Mutating a minibinder against a GrpB family protein

The target is a GrpB family protein from Micrococcales.

Target sequence: MTRWQLTTPESVQQALAALHEERRKLIADGIPGDLFLTGGSSLAGLLTKGDIDLHLRVTADDFAVAVSRLPCLFTAARSEIWTPWFAVFERASVPSVGVAVTVVDSEHDLRFVRSWERMGQNAAAREQYNLLKRTSADVETDKSRFFDHLAAAAS

Starting binder sequence: MVKVKKITENENKTIFDFEKLKIIVAKGPLKRKGKTTYAALFLDQEKDKNGKVIKIKPAGLAYLTKEEYEELLKILKELAQ

Structure prediction before any mutation:
Amino acid sequence: MTRWQLTTPESVQQALAALHEERRKLIADGIPGDLFLTGGSSLAGLLTKGDIDLHLRVTADDFAVAVSRLPCLFTAARSEIWTPWFAVFERASVPSVGVAVTVVDSEHDLRFVRSWERMGQNAAAREQYNLLKRTSADVETDKSRFFDHLAAAAS
Amino acid sequence: MVKVKKITENENKTIFDFEKLKIIVAKGPLKRKGKTTYAALFLDQEKDKNGKVIKIKPAGLAYLTKEEYEELLKILKELAQ
């Protein structure tokens, strides 16, 4: 049974501090792109395990450089879902950190941007997300479907 | 002899997984620009003795014309036979 905890305003500030530290590391290692906080730890009221979910947005010209340098800070993960416009990295620290790398305006990029914008704006979406986490037998699959629908919804 | 260990495919992406090389051949629209882009991503990978990938290093990225994309897929699929 997964133990969920509620994201508070204070824990959001801790996650933002982690984001800023990771930004400094990216700059120090010459890794291009703009880094954003996403995931359950990014919004007060969401259920989370306390992990830090980051989204690195890069230009098409910078994708190869970013992906080639990120291994100095993270471990490449889930290579079966990568594309020339999308990559995933992780660090098994406490808290664990995940980085989704997308080319700006690519399919995955717009899915992330639109999803988390809508999560911030829509209390019903946040409630559905929490219900999914409390009740799902396969959280990752159900999360993927949830975000596919959330990102695809008409404005 | 070099053989493709595994092929994974959907409508927009084909992954050719060799022993040390992984090639991802894919197409995708950049939605704000309304055009289809085609690309191949080349990854060097290290595997443990059980075949689990433990390290990935990008080796190259090539943007392709539609014709190059189609021919590259054909050639790689023939190689995998």

All structures and binding effects here are computed predictions, not measurements.

Q: The first variant changes Y to F at position 63, on the binder's fifth strand, where the tyrosine hydrogen bonds to the backbone of target A60. Does this weaken predicted binding?

A: Yes, it does. F63 only grazes target A60 and W85. Phenylalanine keeps the ring but lacks the hydroxyl, so the missing hydrogen bond is the likely cost. The starting design remains the parent, the best design so far and the one to be mutated next.

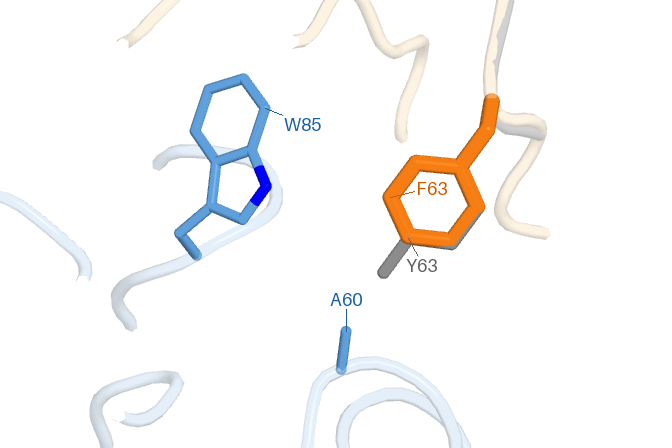
Y to F at position 63 beside target A60 and W85, with the old side chain gray, the new one orange and target residues blue. Throughout, dashed lines are the polar contacts of just the one model drawn; some don't hold up in repeat predictions, and the text doesn't count them.

Q: Binder A39, on the fourth strand, rests against target P84. What is the predicted binding consequence of A to V at position 39?

A: Decline. V39 still touches P84, but the binder's loop contacts shift: K31 loses its backbone hydrogen bond with target D105, and R32 trades a salt bridge with target D105 for one with D61. The branched side chain may nudge the binder into a less favorable position. The parent stays.

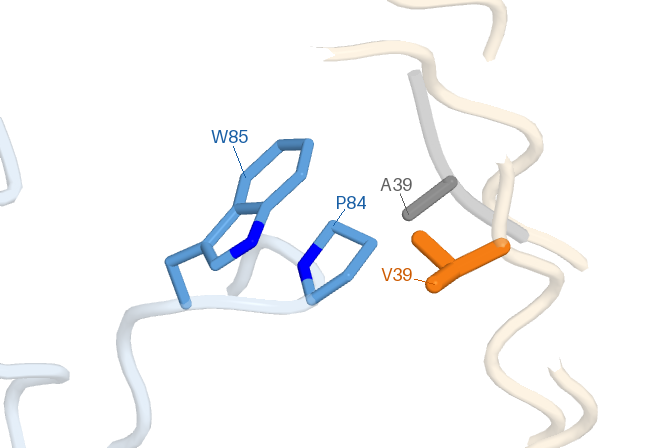
A to V at position 39, with target P84 and W85.

Q: Binder I56, on the fifth strand, lies against target A76 and S79. Suppose it changes from I to Y at position 56. Would the modelled binder become a poorer one?

A: Yes, a poorer one, so isoleucine stays. The variant cannot be placed reliably on the target, leaving no contacts to explain the result. A long aromatic side chain may simply be too bulky here.

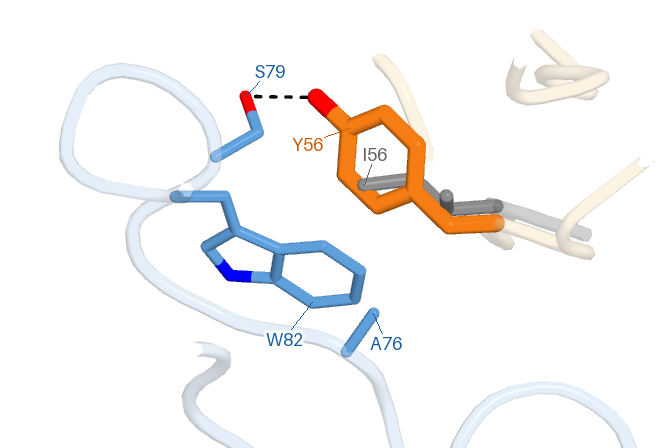
I to Y at position 56, with target A76, S79 and W82.

Q: Binder L41, on the fourth strand, touches target W82 and P84, while P58, on the fifth, touches target V67. Should I expect L to E at position 41, together with P to L at position 58, to boost binding?

A: Yes, a large boost is predicted, and this variant becomes the parent. L58 reaches target A64 as well as V67, while E41 keeps P84 but loses W82. In the binder's loop, P29 picks up target E107, and K31 and R32 lose their polar links to target D105.

Leucine plausibly covers the nonpolar face of the target helix better, and it suits a strand better than proline does. Since the mutations arrive together, this comparison cannot credit either alone.

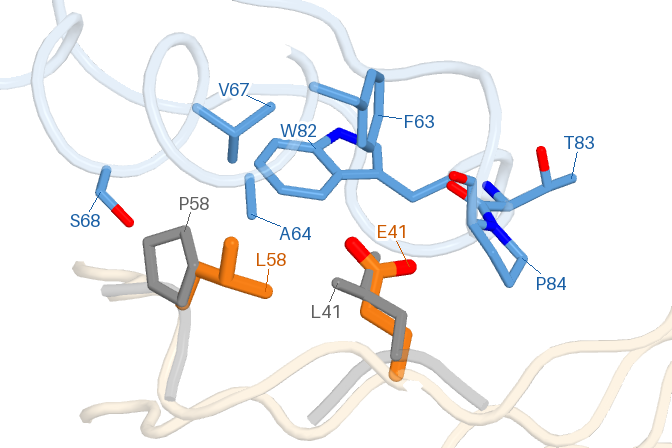
P to L at position 58 and L to E at position 41, with target residues including A64, V67, W82 and P84.

Q: In the new parent, binder A39 touches target P84 and W85, and L58 touches target A64 and V67. Does combining A to S at position 39 with L to I at position 58 weaken predicted binding?

A: Yes, severely, and neither mutation is kept. No trustworthy bound arrangement emerges. Serine brings a hydroxyl to a nonpolar contact, and isoleucine branches closer to the backbone than leucine, so either or both could be responsible.

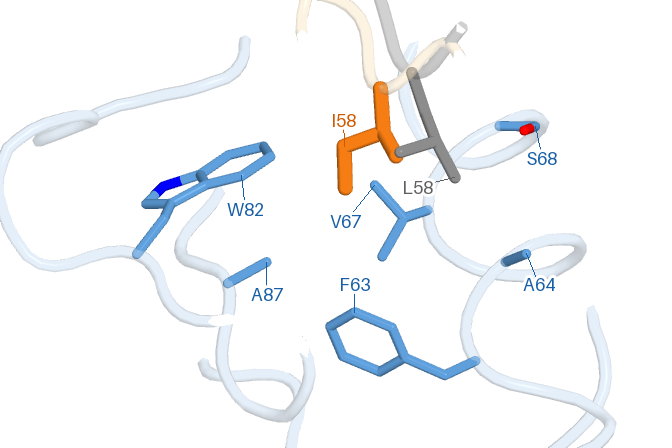
L to I at position 58, laid onto the parent's pose, with target residues including F63, A64, V67 and S68.

Q: Binder A26, on the third strand, sits against target P84 and W85, and L58 meets target A64 and V67. What verdict describes the predicted effect of A to W at position 26 plus L to W at position 58?

A: Decline, and a steep one. The modelled complex is too uncertain to read contacts from. Tryptophan is the largest side chain, so crowding at one or both sites is a reasonable guess. The parent is unchanged.

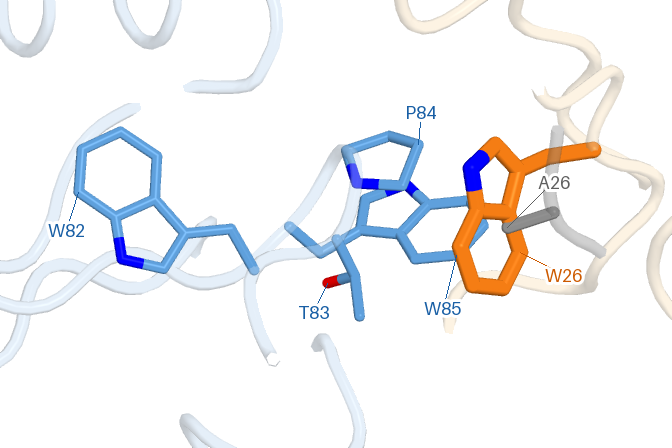
A to W at position 26, with target W82, T83, P84 and W85.

Q: Binder G28, on the third strand, just brushes target W85. Suppose the mutation is G to Y at position 28. Would the design be expected to bind more poorly?

A: Yes, far more poorly, and glycine stays. The prediction finds no dependable placement for this variant. Glycine has no side chain and permits unusual backbone angles, so tyrosine might obstruct the approach to W85 or strain the strand.

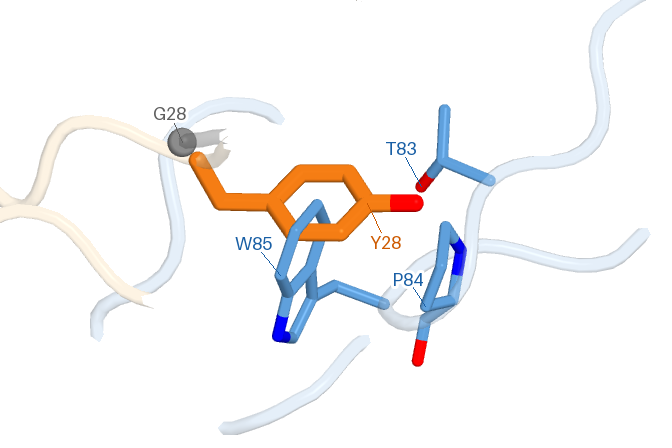
G to Y at position 28, laid onto the parent's pose, with target T83, P84 and W85.

Q: Binder G28 and T37, the latter on the fourth strand, both make only glancing contact with target W85. Should I expect a boost from G to E at position 28 with T to E at position 37?

A: No, expect a large decline. E28 makes hydrogen bonds with target W85 and the backbone of E107, but it also brings its negative charge close to that of E107. E37 still hardly reaches W85, binder A26 loses W85, and binder P29 loses E107. Repulsion and disturbed packing may outweigh the new hydrogen bonds. Both mutations are dropped.

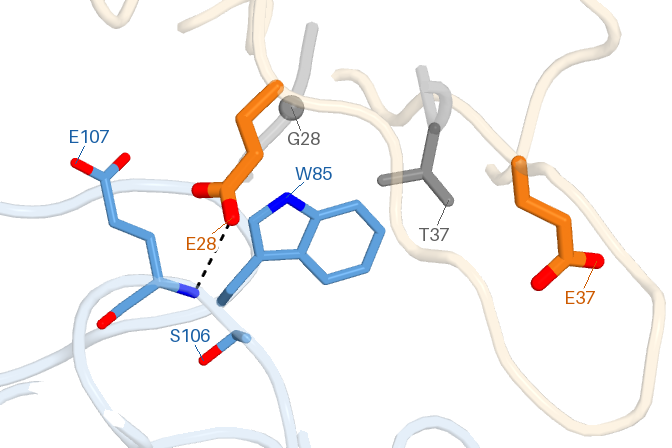
G to E at position 28 and T to E at position 37, with target W85, S106 and E107.

Q: Does A to I at position 39, replacing the binder's methyl group against target P84 and W85, weaken predicted binding?

A: Yes, by a wide margin, so alanine stays. There is no reliable complex to inspect, but valine also does worse here. Together the two results suggest a tight space with little room for a branched side chain.

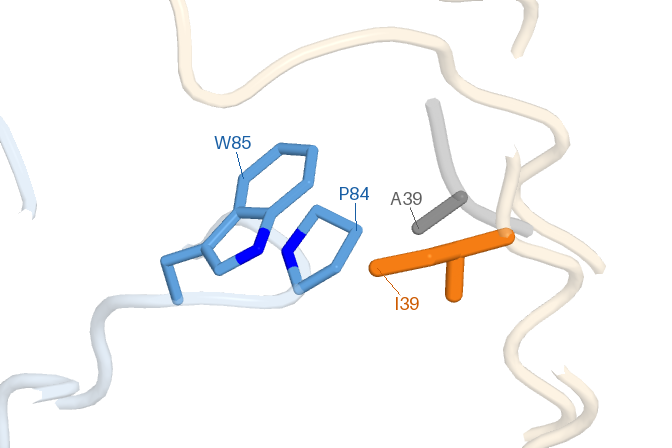
A to I at position 39, with target P84 and W85.

Q: Binder L30 sits in a loop and has no consistent contact with the target in this parent. What is the predicted binding consequence of L to A at position 30?

A: None. The variant performs about like the parent, which is retained. A30 makes no lasting contact either, so trimming this side chain probably removes little that the interface uses.

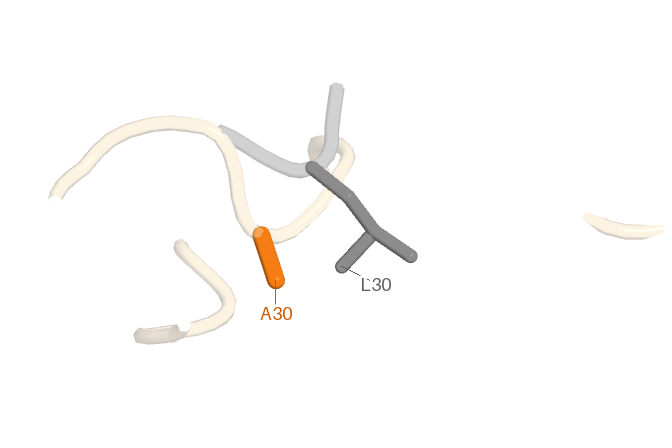
L to A at position 30, with no target residue near enough to be drawn.

Q: On the binder's third strand, K22 hydrogen bonds to target S79 and G28 skims target W85. Suppose K to D at position 22 and G to W at position 28 are both present. Would predicted binding be poorer?

A: Yes, much poorer, and the parent stands. The variant's position on the target is unresolved. Aspartate may be too short to reach S79, and tryptophan adds bulk where tyrosine already fares badly, but their effects cannot be separated.

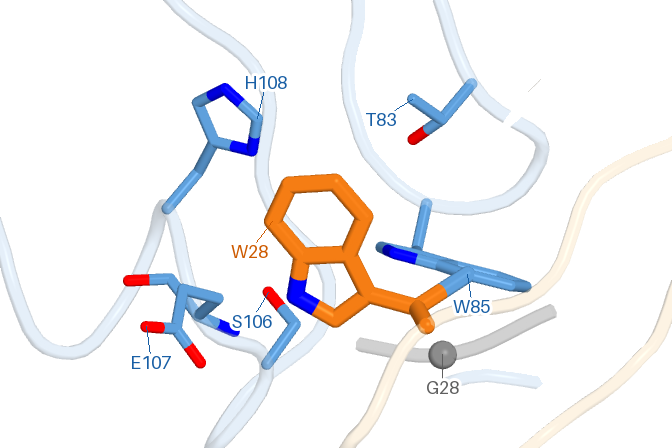
G to W at position 28, with target T83, W85, S106, E107 and H108.

Q: Binder Y63 leans on target A60 and hydrogen bonds to its backbone, while G28 scarcely meets target W85. Should I expect G to A at position 28 with Y to E at position 63 to boost binding?

A: No, expect a decline. A28 does settle against W85, and the binder's loop gains contact with target D105 and L110. However, E63 has no stable partner, and binder K31 comes near the like charge of target R114. Losing the tyrosine could account for the decline, given the earlier phenylalanine result, though alanine may contribute. Neither mutation is carried forward.

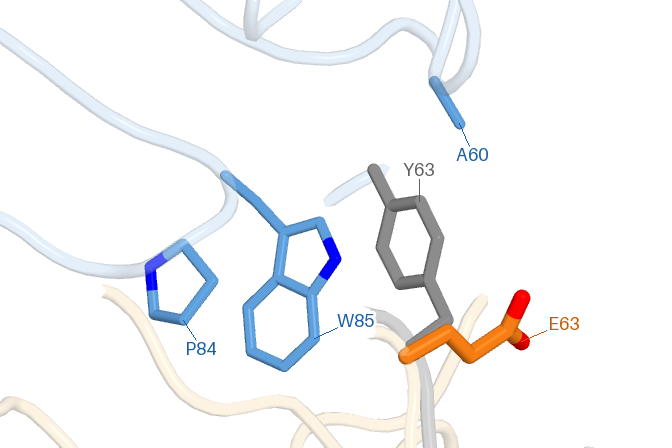
Y to E at position 63, with target A60, P84 and W85.

Q: Binder E41 lies against target P84. Does E to F at position 41 weaken modelled binding?

A: Yes, greatly, so the parent keeps its glutamate. With no credible bound structure, the cause is uncertain. The rigid, broad ring may not fit beside target W82 and P84, however well its nonpolar character matches them.

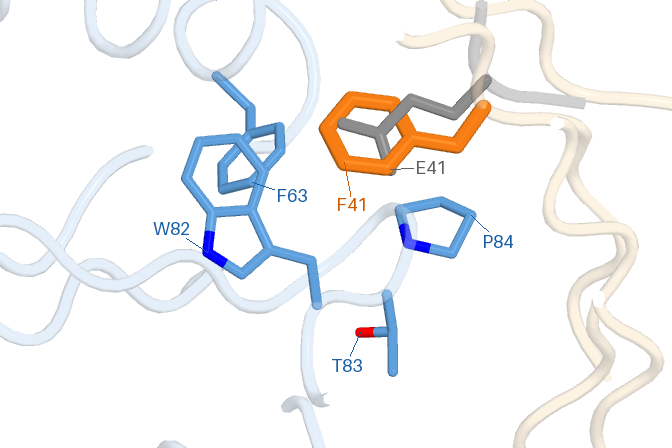
E to F at position 41, with target F63, W82, T83 and P84.

Q: Binder L61, on the fifth strand, spans target A64 and P84. Which verdict sums up the predicted effect of L to A at position 61?

A: Decline, and a large one. A61 no longer holds any regular contact with the target, and binder K13 loses its hydrogen bond to the backbone of target E80. New contacts elsewhere, with target S79 and W85, do not compensate. Alanine probably leaves a gap between the target's helix and loop that leucine fills. Leucine stays.

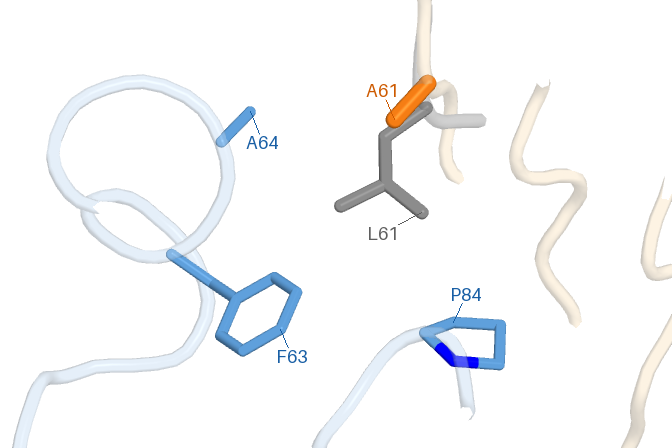
L to A at position 61, with target F63, A64 and P84.

Q: Binder P29, in the loop after the third strand, presses against target W85 and E107. Suppose it changes from P to K at position 29. Would the design be a poorer binder in the prediction?

A: No, a far better one, and it becomes the parent. K29 itself only brushes target D105, S106 and E107, so its own contacts do not explain the gain. Elsewhere, binder K31 regains its backbone hydrogen bond with target D105, T37 settles against target W85, and Q45 hydrogen bonds to target S79.

Removing proline may let the loop adopt a better shape. A positive charge may also suit this acidic stretch of the target, although no salt bridge appears for K29.

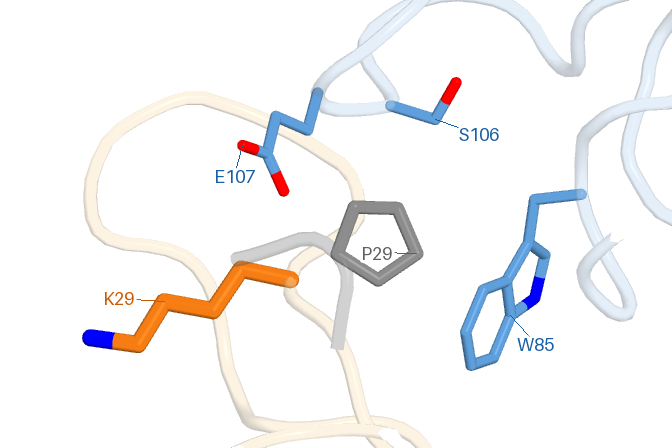
P to K at position 29, with target W85, S106 and E107.

Q: In this parent, binder L61 still touches target A64 and P84. Should I expect L to P at position 61 to boost binding?

A: No, expect a decline. P61 keeps P84 and meets target F63 in place of A64. Despite some gains elsewhere, binder I56 loses target A77 and S79, and K31 loses its hydrogen bond with target D105. Proline is shorter than leucine and lacks a backbone NH, so it may fill the site less well and distort the fifth strand. The parent is kept.

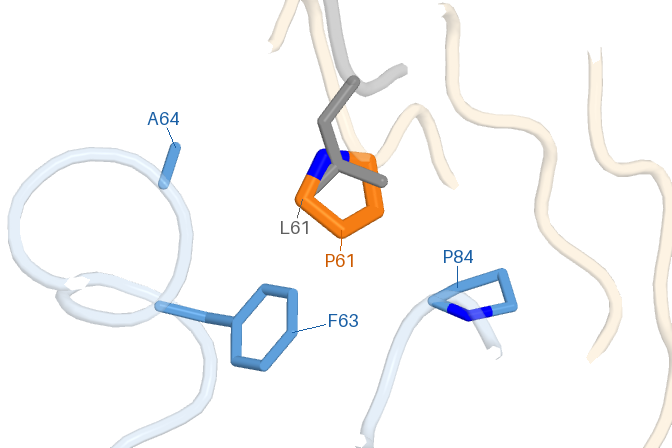
L to P at position 61, with target F63, A64 and P84.

Q: Binder E41 still rests on target P84. Does E to L at position 41, which restores the starting residue, weaken predicted binding?

A: No, it strengthens it, and this variant becomes the parent. L41 touches both W82 and P84 on the target. Binder I15 also meets target E80 and Y63 hydrogen bonds to target W85, while the backbone bond from K31 to target D105 is lost.

Leucine seems to offer the nonpolar surface that glutamate lacks without the bulk of phenylalanine. This also suggests that the earlier paired gain comes from P to L at position 58, although the parent has since changed at position 29.

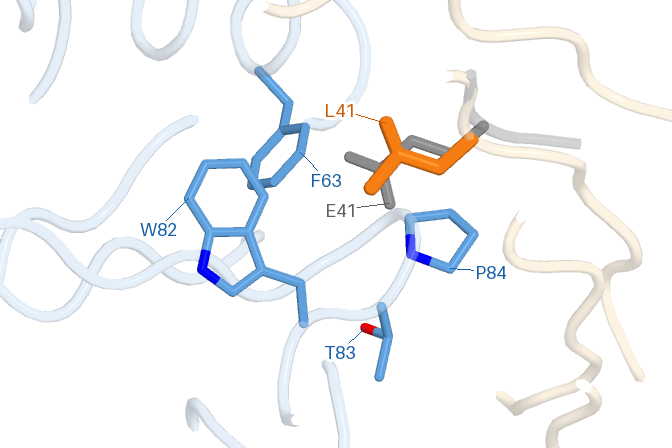
E to L at position 41, with target F63, W82, T83 and P84.

This last variant is the best overall, with a confidently modelled interface and far better predicted binding than the start. It differs from the start by P to K at position 29 and P to L at position 58.

Final binder sequence: MVKVKKITENENKTIFDFEKLKIIVAKGKLKRKGKTTYAALFLDQEKDKNGKVIKIKLAGLAYLTKEEYEELLKILKELAQ

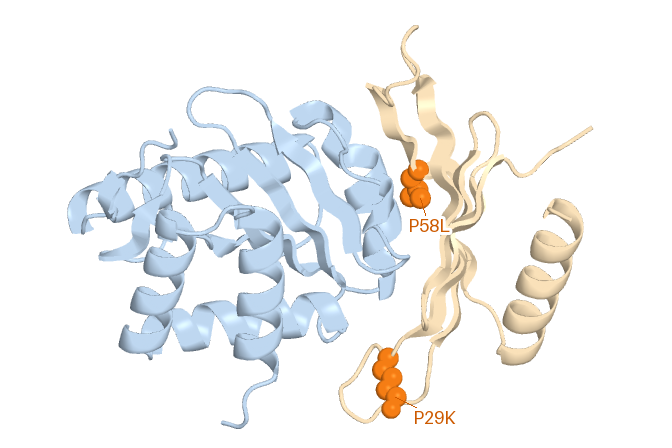
The whole final complex, with the target pale blue, the binder pale orange and the side chains that differ from the start as orange spheres.

The predictions favor a binder whose strands present closely fitted nonpolar side chains to target W82, P84 and W85, and to the helix bearing A64 and V67. Binder I24, L41 and L43 cover W82, while the small A26 and A39 lie against P84 and W85. Leucine is the best residue tried at binder positions 41, 58 and 61, and isoleucine is preferred to tyrosine at 56.

Around that core, the favored design has hydrogen bonding side chains: binder K13 reaches the backbone of target E80 and W82, Q45 reaches target S79, and Y63 reaches target W85. Lysine is strongly preferred to proline at binder position 29, near the target's acidic residues, while position 30 tolerates trimming.

The predictions argue against branched residues at binder position 39, aromatic rings at 41 and 56, alanine or proline at 61, and removing the hydroxyl at 63. Glycine is the safest choice at 28, where every variant with a replacement does worse, though only tyrosine is tested alone. Across this surface, a side chain's size and shape appear to matter as much as its nonpolar character.